# Antibody mutations against the glutamate 5-kinase PUA domain

The starting design was an antibody Fv that laid its CDR-H3 loop along a strand of the target, the PUA domain of Streptococcus pneumoniae glutamate 5-kinase.

Target: QGSIWVDKGAAEALSQHGKSLLLSGIVEAEGAFSYGDIVTVFDKESGKSLGKGRVQFGASALEDMLRSQKAKGVLIYRDDW

Starting design: VH: EVQLVESGGGLVQPGGSLRLSCAASGFDIYYYAIHWVRQAPGKGLEWVAYIRVEGGSKYYADSVKGRFTISADTSKNTAYLQMNSLRAEDTAVYYCARAELVEDDGGGAEEYIAYWGQGTLVTVSS VL: DIQMTQSPSSLSASVGDRVTITCRASQSINDILAWYQQKPGKAPKLLIYSASKLQSGVPSRFSGSRSGTDFTLTISSLQPEDFATYYCQQDYKSPRTFGQGTKVEIK

Numbering is sequential along each chain. Binder residues are marked heavy or light, and unmarked residues are the target's. Heavy G106, G107 and A109 made backbone hydrogen bonds to A10, L22 and S20, while heavy Y50 and Y59 and light S94 and R96 surrounded D79. All structures and outcomes here were computed, not measured.

## Candidate 1

The mutations were heavy G108->V, light N30->D and light Y92->F. The glycine had grazed the target, the asparagine had bonded to H17, and the tyrosine had contacted G18 and R78. Edited this way, the binder was predicted to bind more strongly and became the reference.

The valine packed against A10, A13, L14 and K19, the aspartate paired with K19, and the phenylalanine covered Q16 and G18. Nonpolar burial and charge pairing may both have helped.

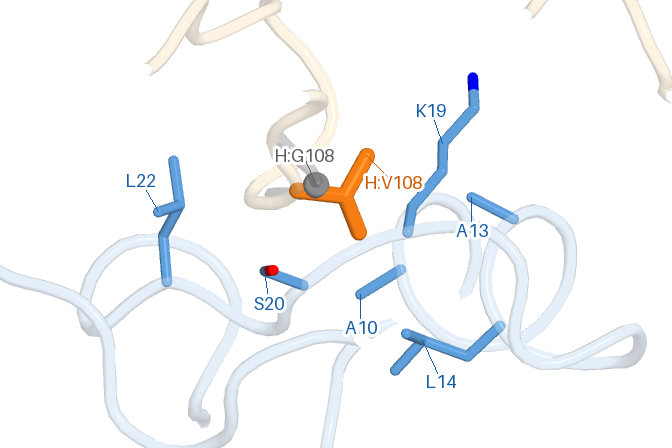
Heavy G108->V near A10, A13, L14 and K19, with the old side chain gray, the new orange and target residues blue. These views use one predicted model apiece and draw its polar contacts as dashes; a bond that most other predictions lack is treated as absent in the text.

## Candidate 2

Heavy V53->N and G56->A changed positions without steady contacts, and heavy V108->G replaced the valine on the A10 helix. Checked in silico, this looked like a downgrade.

The asparagine bonded to R54 and Q56, which probably could not offset the lost helix packing.

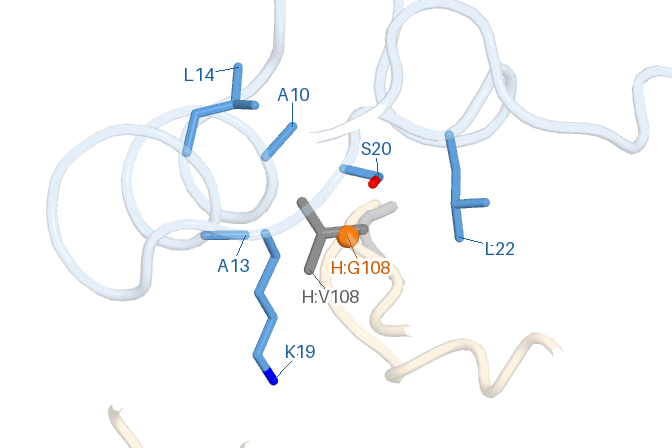
Heavy V108->G near A10, A13, L14 and K19.

## Candidate 3

Heavy G55->S, G106->Y and V108->K altered a glycine grazing Y35 and two helix contacts. The variant lost much of its predicted affinity.

The backbone bond to A10 disappeared, and the lysine sat near K19, where like charges probably repelled.

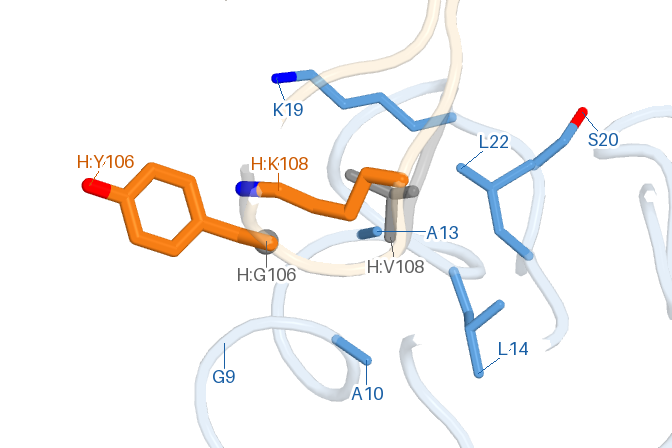
Heavy V108->K and G106->Y near G9, A10 and K19.

## Candidate 4

Heavy R52->K, light D30->V and light F92->V replaced the partners of Y77, of K19, and of Q16, G18 and R78. Once these were made, the binder was expected to bind far worse.

The lysine still met Y77, but one valine gave up the K19 salt bridge and the other only brushed G18. Any of the three could have contributed.

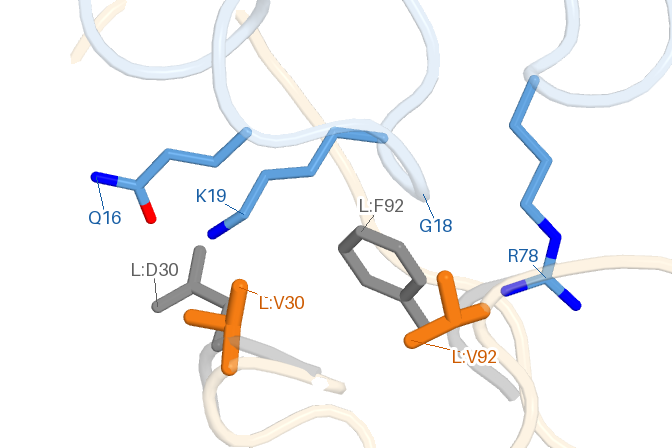
Light F92->V and D30->V near Q16, G18, K19 and R78.

## Candidate 5

Heavy R52->Y, heavy A109->H and light I32->Q changed residues lying against Y77, the S20–L22 strand, and G18 and K19. With these in place, the modelled binder appeared to fall far below the reference.

Its placement was too uncertain for contacts to explain why.

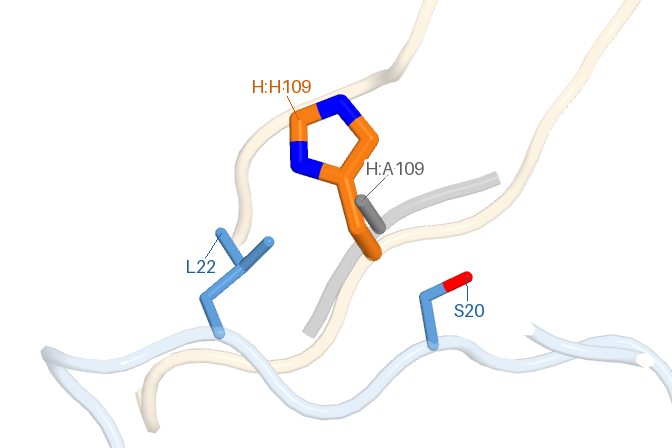
Heavy A109->H near S20 and L22.

## Candidate 6

Heavy G106->Y and V108->E changed helix contacts, and light F92->H changed the ring on Q16 and G18. So edited, the binder was predicted to bind less strongly.

The glutamate paired with K19, but packing on A13 and Q16 was lost. A charge beside nonpolar A10 and L14 may have been costly to bury.

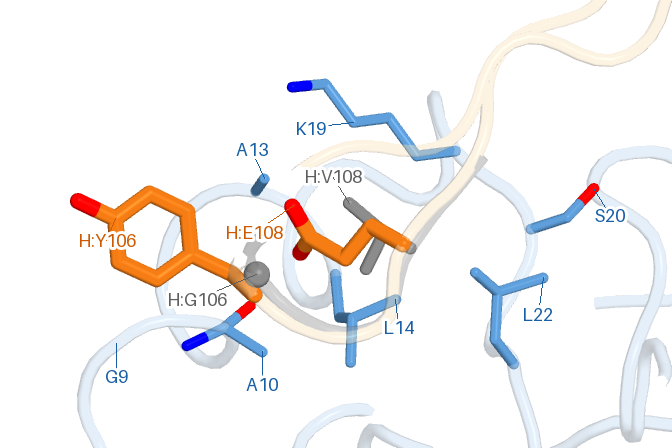
Heavy V108->E and G106->Y near G9, A10, L14 and K19.

## Candidate 7

Heavy G106->D, V108->G and A109->L altered the stretch gripping the helix and strand. In silico, this looked like a large downgrade.

The binder shifted, the leucine landed on G73 and V74, and backbone bonds to A10, S20 and L22 were lost. Leucine may have been too bulky for the alanine's place.

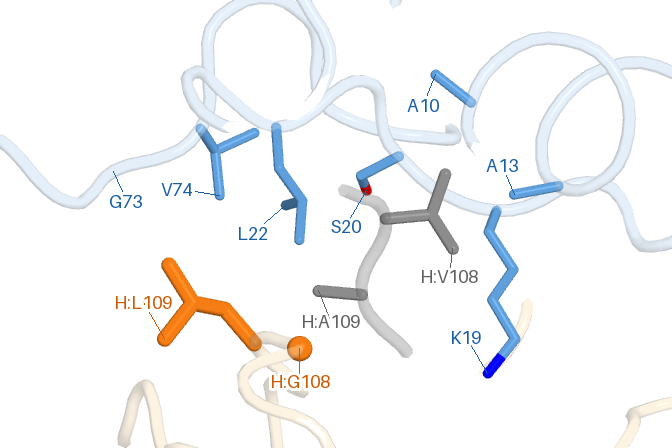
Heavy A109->L and V108->G near S20, L22, G73 and V74.

## Candidate 8

Heavy R52->L alone replaced the arginine resting on Y77. This variant lost predicted affinity sharply.

Leucine still lay against Y77, so the contacts gave no clear explanation. Arginine's long, flat-tipped, charged side chain may have suited the aromatic and acidic surroundings.

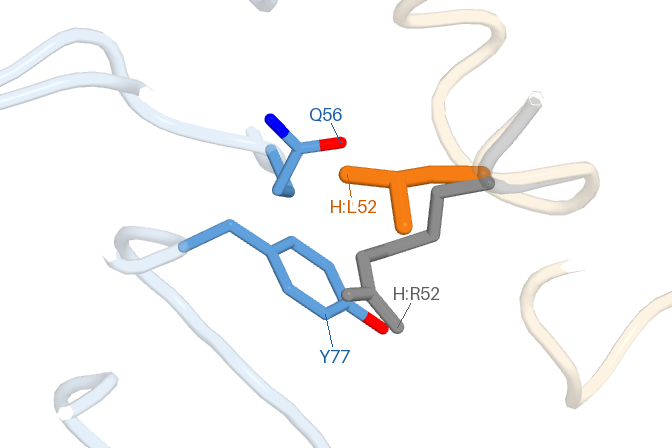
Heavy R52->L near Q56 and Y77, with the old binder laid onto the new pose.

## Candidate 9

Heavy R52->F, heavy G107->A and light K93->Q changed residues that touched Y77, bonded to L22 and grazed R78. With these made, the binder was expected to bind far worse.

The Y77 and L22 contacts survived, but heavy Y59 let go of D79 and D80. Removing the arginine may have unsettled this patch.

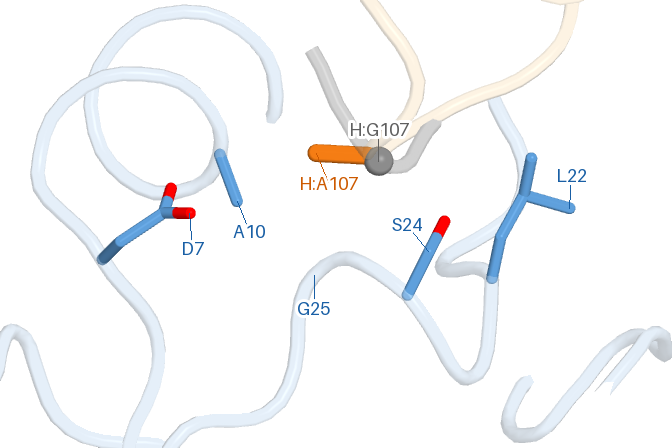
Heavy G107->A near A10, L22 and G25.

## Candidate 10

Heavy E54->M, heavy V108->F and light S94->E replaced a residue without steady contacts, the helix-packing valine and a D79 partner. With these in place, the modelled binder appeared to match the reference, which was kept.

The phenylalanine reached V6, L14 and L21, and the new glutamate paired with R78. Lost bonds to A10 and D80 may have cancelled these gains.

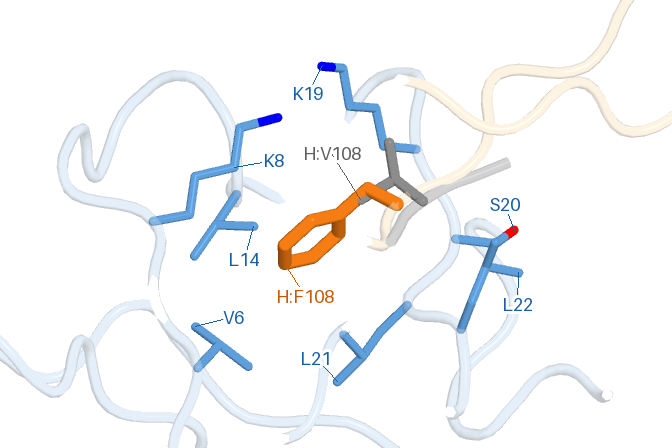
Heavy V108->F near V6, K8, L14, K19 and L21.

## Candidate 11

Heavy G55->F, S57->Y and G107->Y put rings where small residues had grazed Y35, R54 and D80 or bonded to L22. Edited thus, the binder was predicted to bind far less strongly.

Every ring found packing, yet bonds to the A10 and D79 backbones were lost. The added bulk probably displaced neighbouring residues.

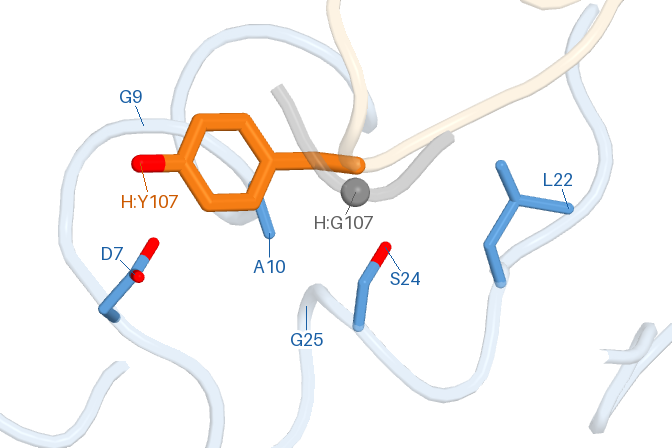
Heavy G107->Y near D7, G9, A10 and G25.

## Candidate 12

Heavy A33->E changed a CDR-H1 residue with no steady contact. Checked in silico, it looked like an upgrade and became the reference.

The glutamate formed a salt bridge with R78. An acid probably suited this spot because heavy R52 and light R96 also placed positive charge near R78.

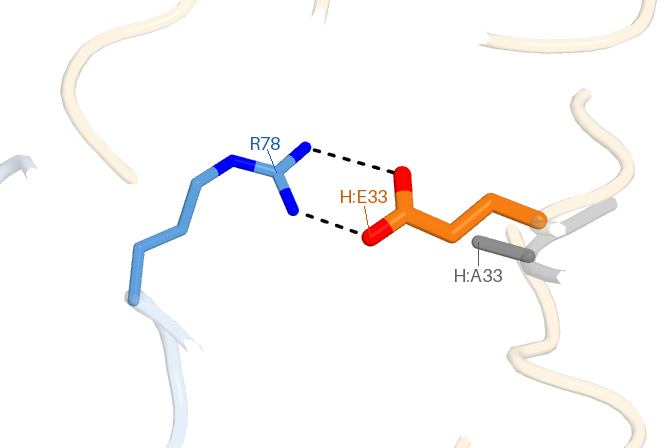
Heavy A33->E near R78.

## Candidate 13

Heavy G107->Y, heavy V108->I and light F92->Y changed the partners of L22, the helix, and Q16 and G18. The variant lost a great deal of computed affinity.

As in candidate 11, heavy Y107 lay against A10 while its neighbours lost their hold there, again suggesting crowding.

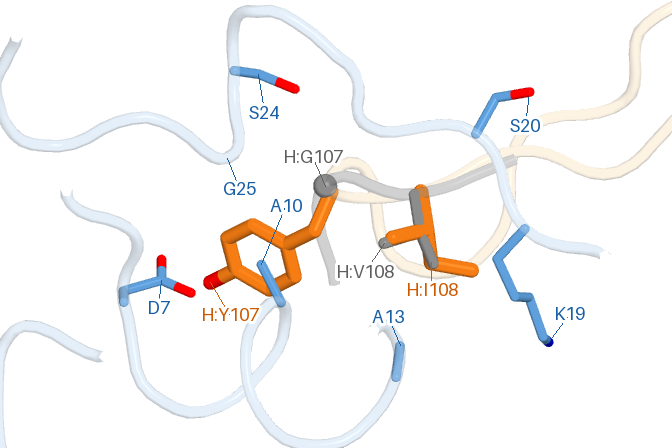
Heavy G107->Y and V108->I near D7, A10, A13 and K19.

## Candidate 14

Heavy Y59->Q and light S94->T replaced D79 partners, and light I32->F replaced a contact with G18 and K19. Once these were made, the binder was expected to bind far worse.

The phenylalanine kept the packing, but the other two lost their hydrogen bonds to the acidic loop, a plausible cause.

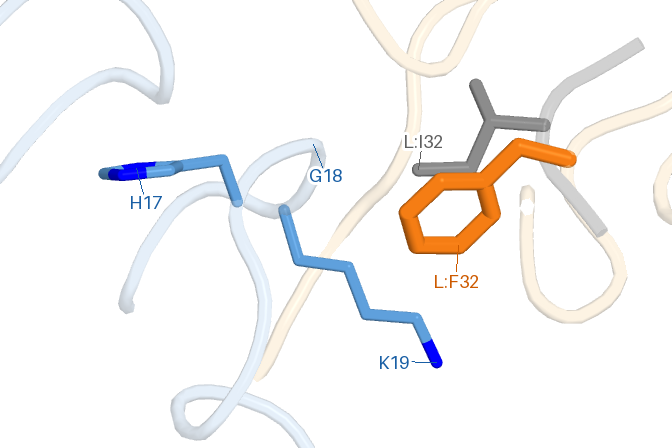
Light I32->F near H17, G18 and K19.

## Candidate 15

Heavy G107->P, light D31->Y and light R96->N changed residues that bonded to L22, grazed K19 and paired with D79. With these in place, the modelled binder appeared to trail the reference widely.

The asparagine bonded to R78 and the proline pressed on G9 and A10. Losing the D79 salt bridge and the A10 backbone bond probably outweighed this.

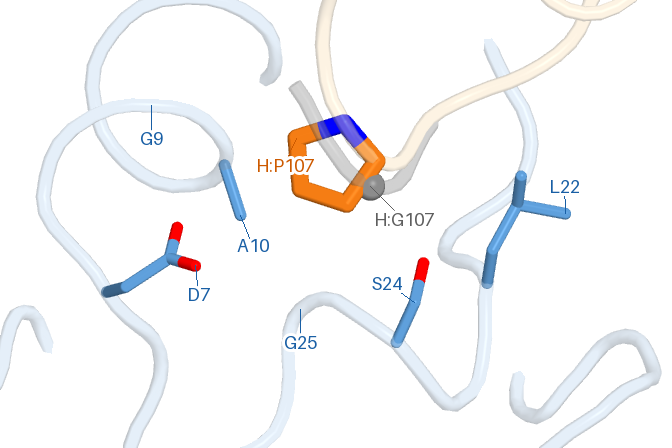
Heavy G107->P near G9, A10, S24 and G25.

## Candidate 16

Heavy E54->I, heavy G106->F and light I32->L replaced a residue without steady contacts, the glycine bonded to A10, and a partner of G18 and K19. So edited, the binder was predicted to bind more strongly and became the reference.

The phenylalanine lay over G9 and A10, whose small size probably left room for a ring. The leucine kept the existing packing and the isoleucine brushed Q56 and Y77; no mutation's share was isolated.

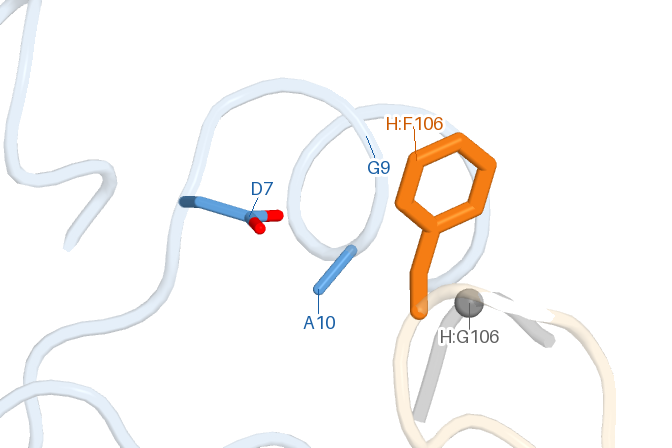
Heavy G106->F near D7, G9 and A10.

## Candidate 17

Heavy Y59->S, heavy F106->Y and light F92->I changed the rings on D79 and D80, G9 and A10, and Q16 and G18. In silico, this looked like a wash, and the reference stayed.

The tyrosine kept the helix packing, the isoleucine moved to H17, and the serine lost contact. Heavy Y59 thus seemed dispensable here, perhaps because of new packing elsewhere.

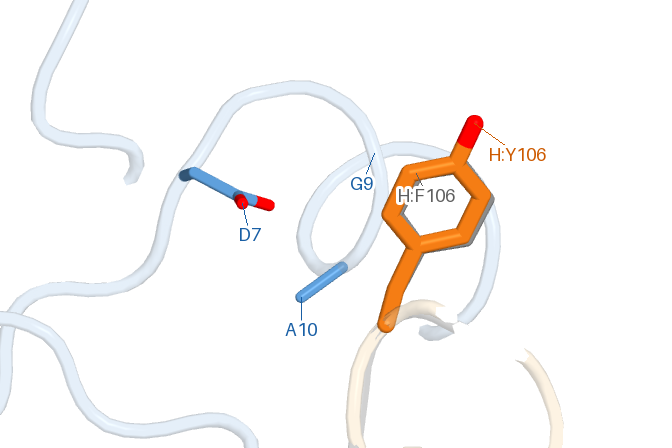
Heavy F106->Y near D7, G9 and A10.

## Candidate 18

Heavy L101->H changed a residue grazing V74, while heavy F106->Y and light F92->S changed the rings on the helix and on Q16 and G18. This variant lost predicted affinity.

The tyrosine packed as before, but the histidine and serine only skimmed the target. Reduced packing and lost bonds to S24, R54 and D79 may have been responsible.

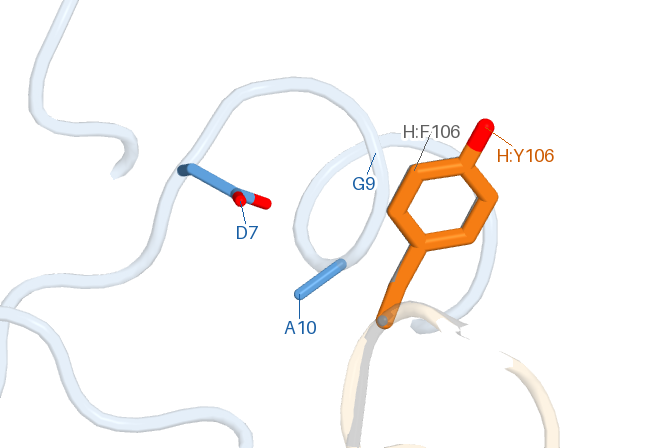
Heavy F106->Y beside D7, G9 and A10.

## Final design

Candidate 16 was the best overall, with a confidently modelled interface and far better predicted binding than the start. It carried heavy A33->E, E54->I, G106->F and G108->V, and light N30->D, I32->L and Y92->F.

Final sequence: VH: EVQLVESGGGLVQPGGSLRLSCAASGFDIYYYEIHWVRQAPGKGLEWVAYIRVIGGSKYYADSVKGRFTISADTSKNTAYLQMNSLRAEDTAVYYCARAELVEDDFGVAEEYIAYWGQGTLVTVSS VL: DIQMTQSPSSLSASVGDRVTITCRASQSIDDLLAWYQQKPGKAPKLLIYSASKLQSGVPSRFSGSRSGTDFTLTISSLQPEDFATYYCQQDFKSPRTFGQGTKVEIK

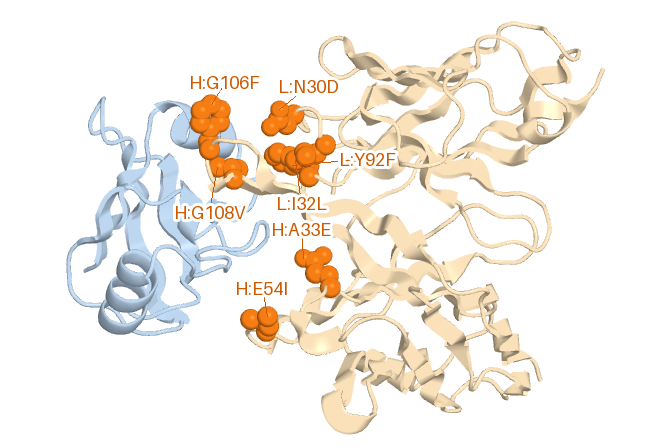
The final complex, with the target pale blue, the binder pale orange and side chains that differ from the start as orange spheres.

## What the target wanted

The predictions favored nonpolar side chains at heavy 106 and 108 against the G9–L14 helix, with small heavy G107 and A109 bonding to the strand's backbone. They favored acids at heavy 33 and light 30, facing R78 and K19, and nonpolar packing near G18 from light 32 and 92. They also favored keeping heavy R52 on Y77, and light S94 and R96 on D79.

Only heavy 33 and 52 were tested alone, so the other preferences were inferred from combinations. The changes to avoid appeared to be replacing heavy R52, enlarging heavy 107 or 109, putting glycine or a charge at heavy 108, and removing several D79 partners at once.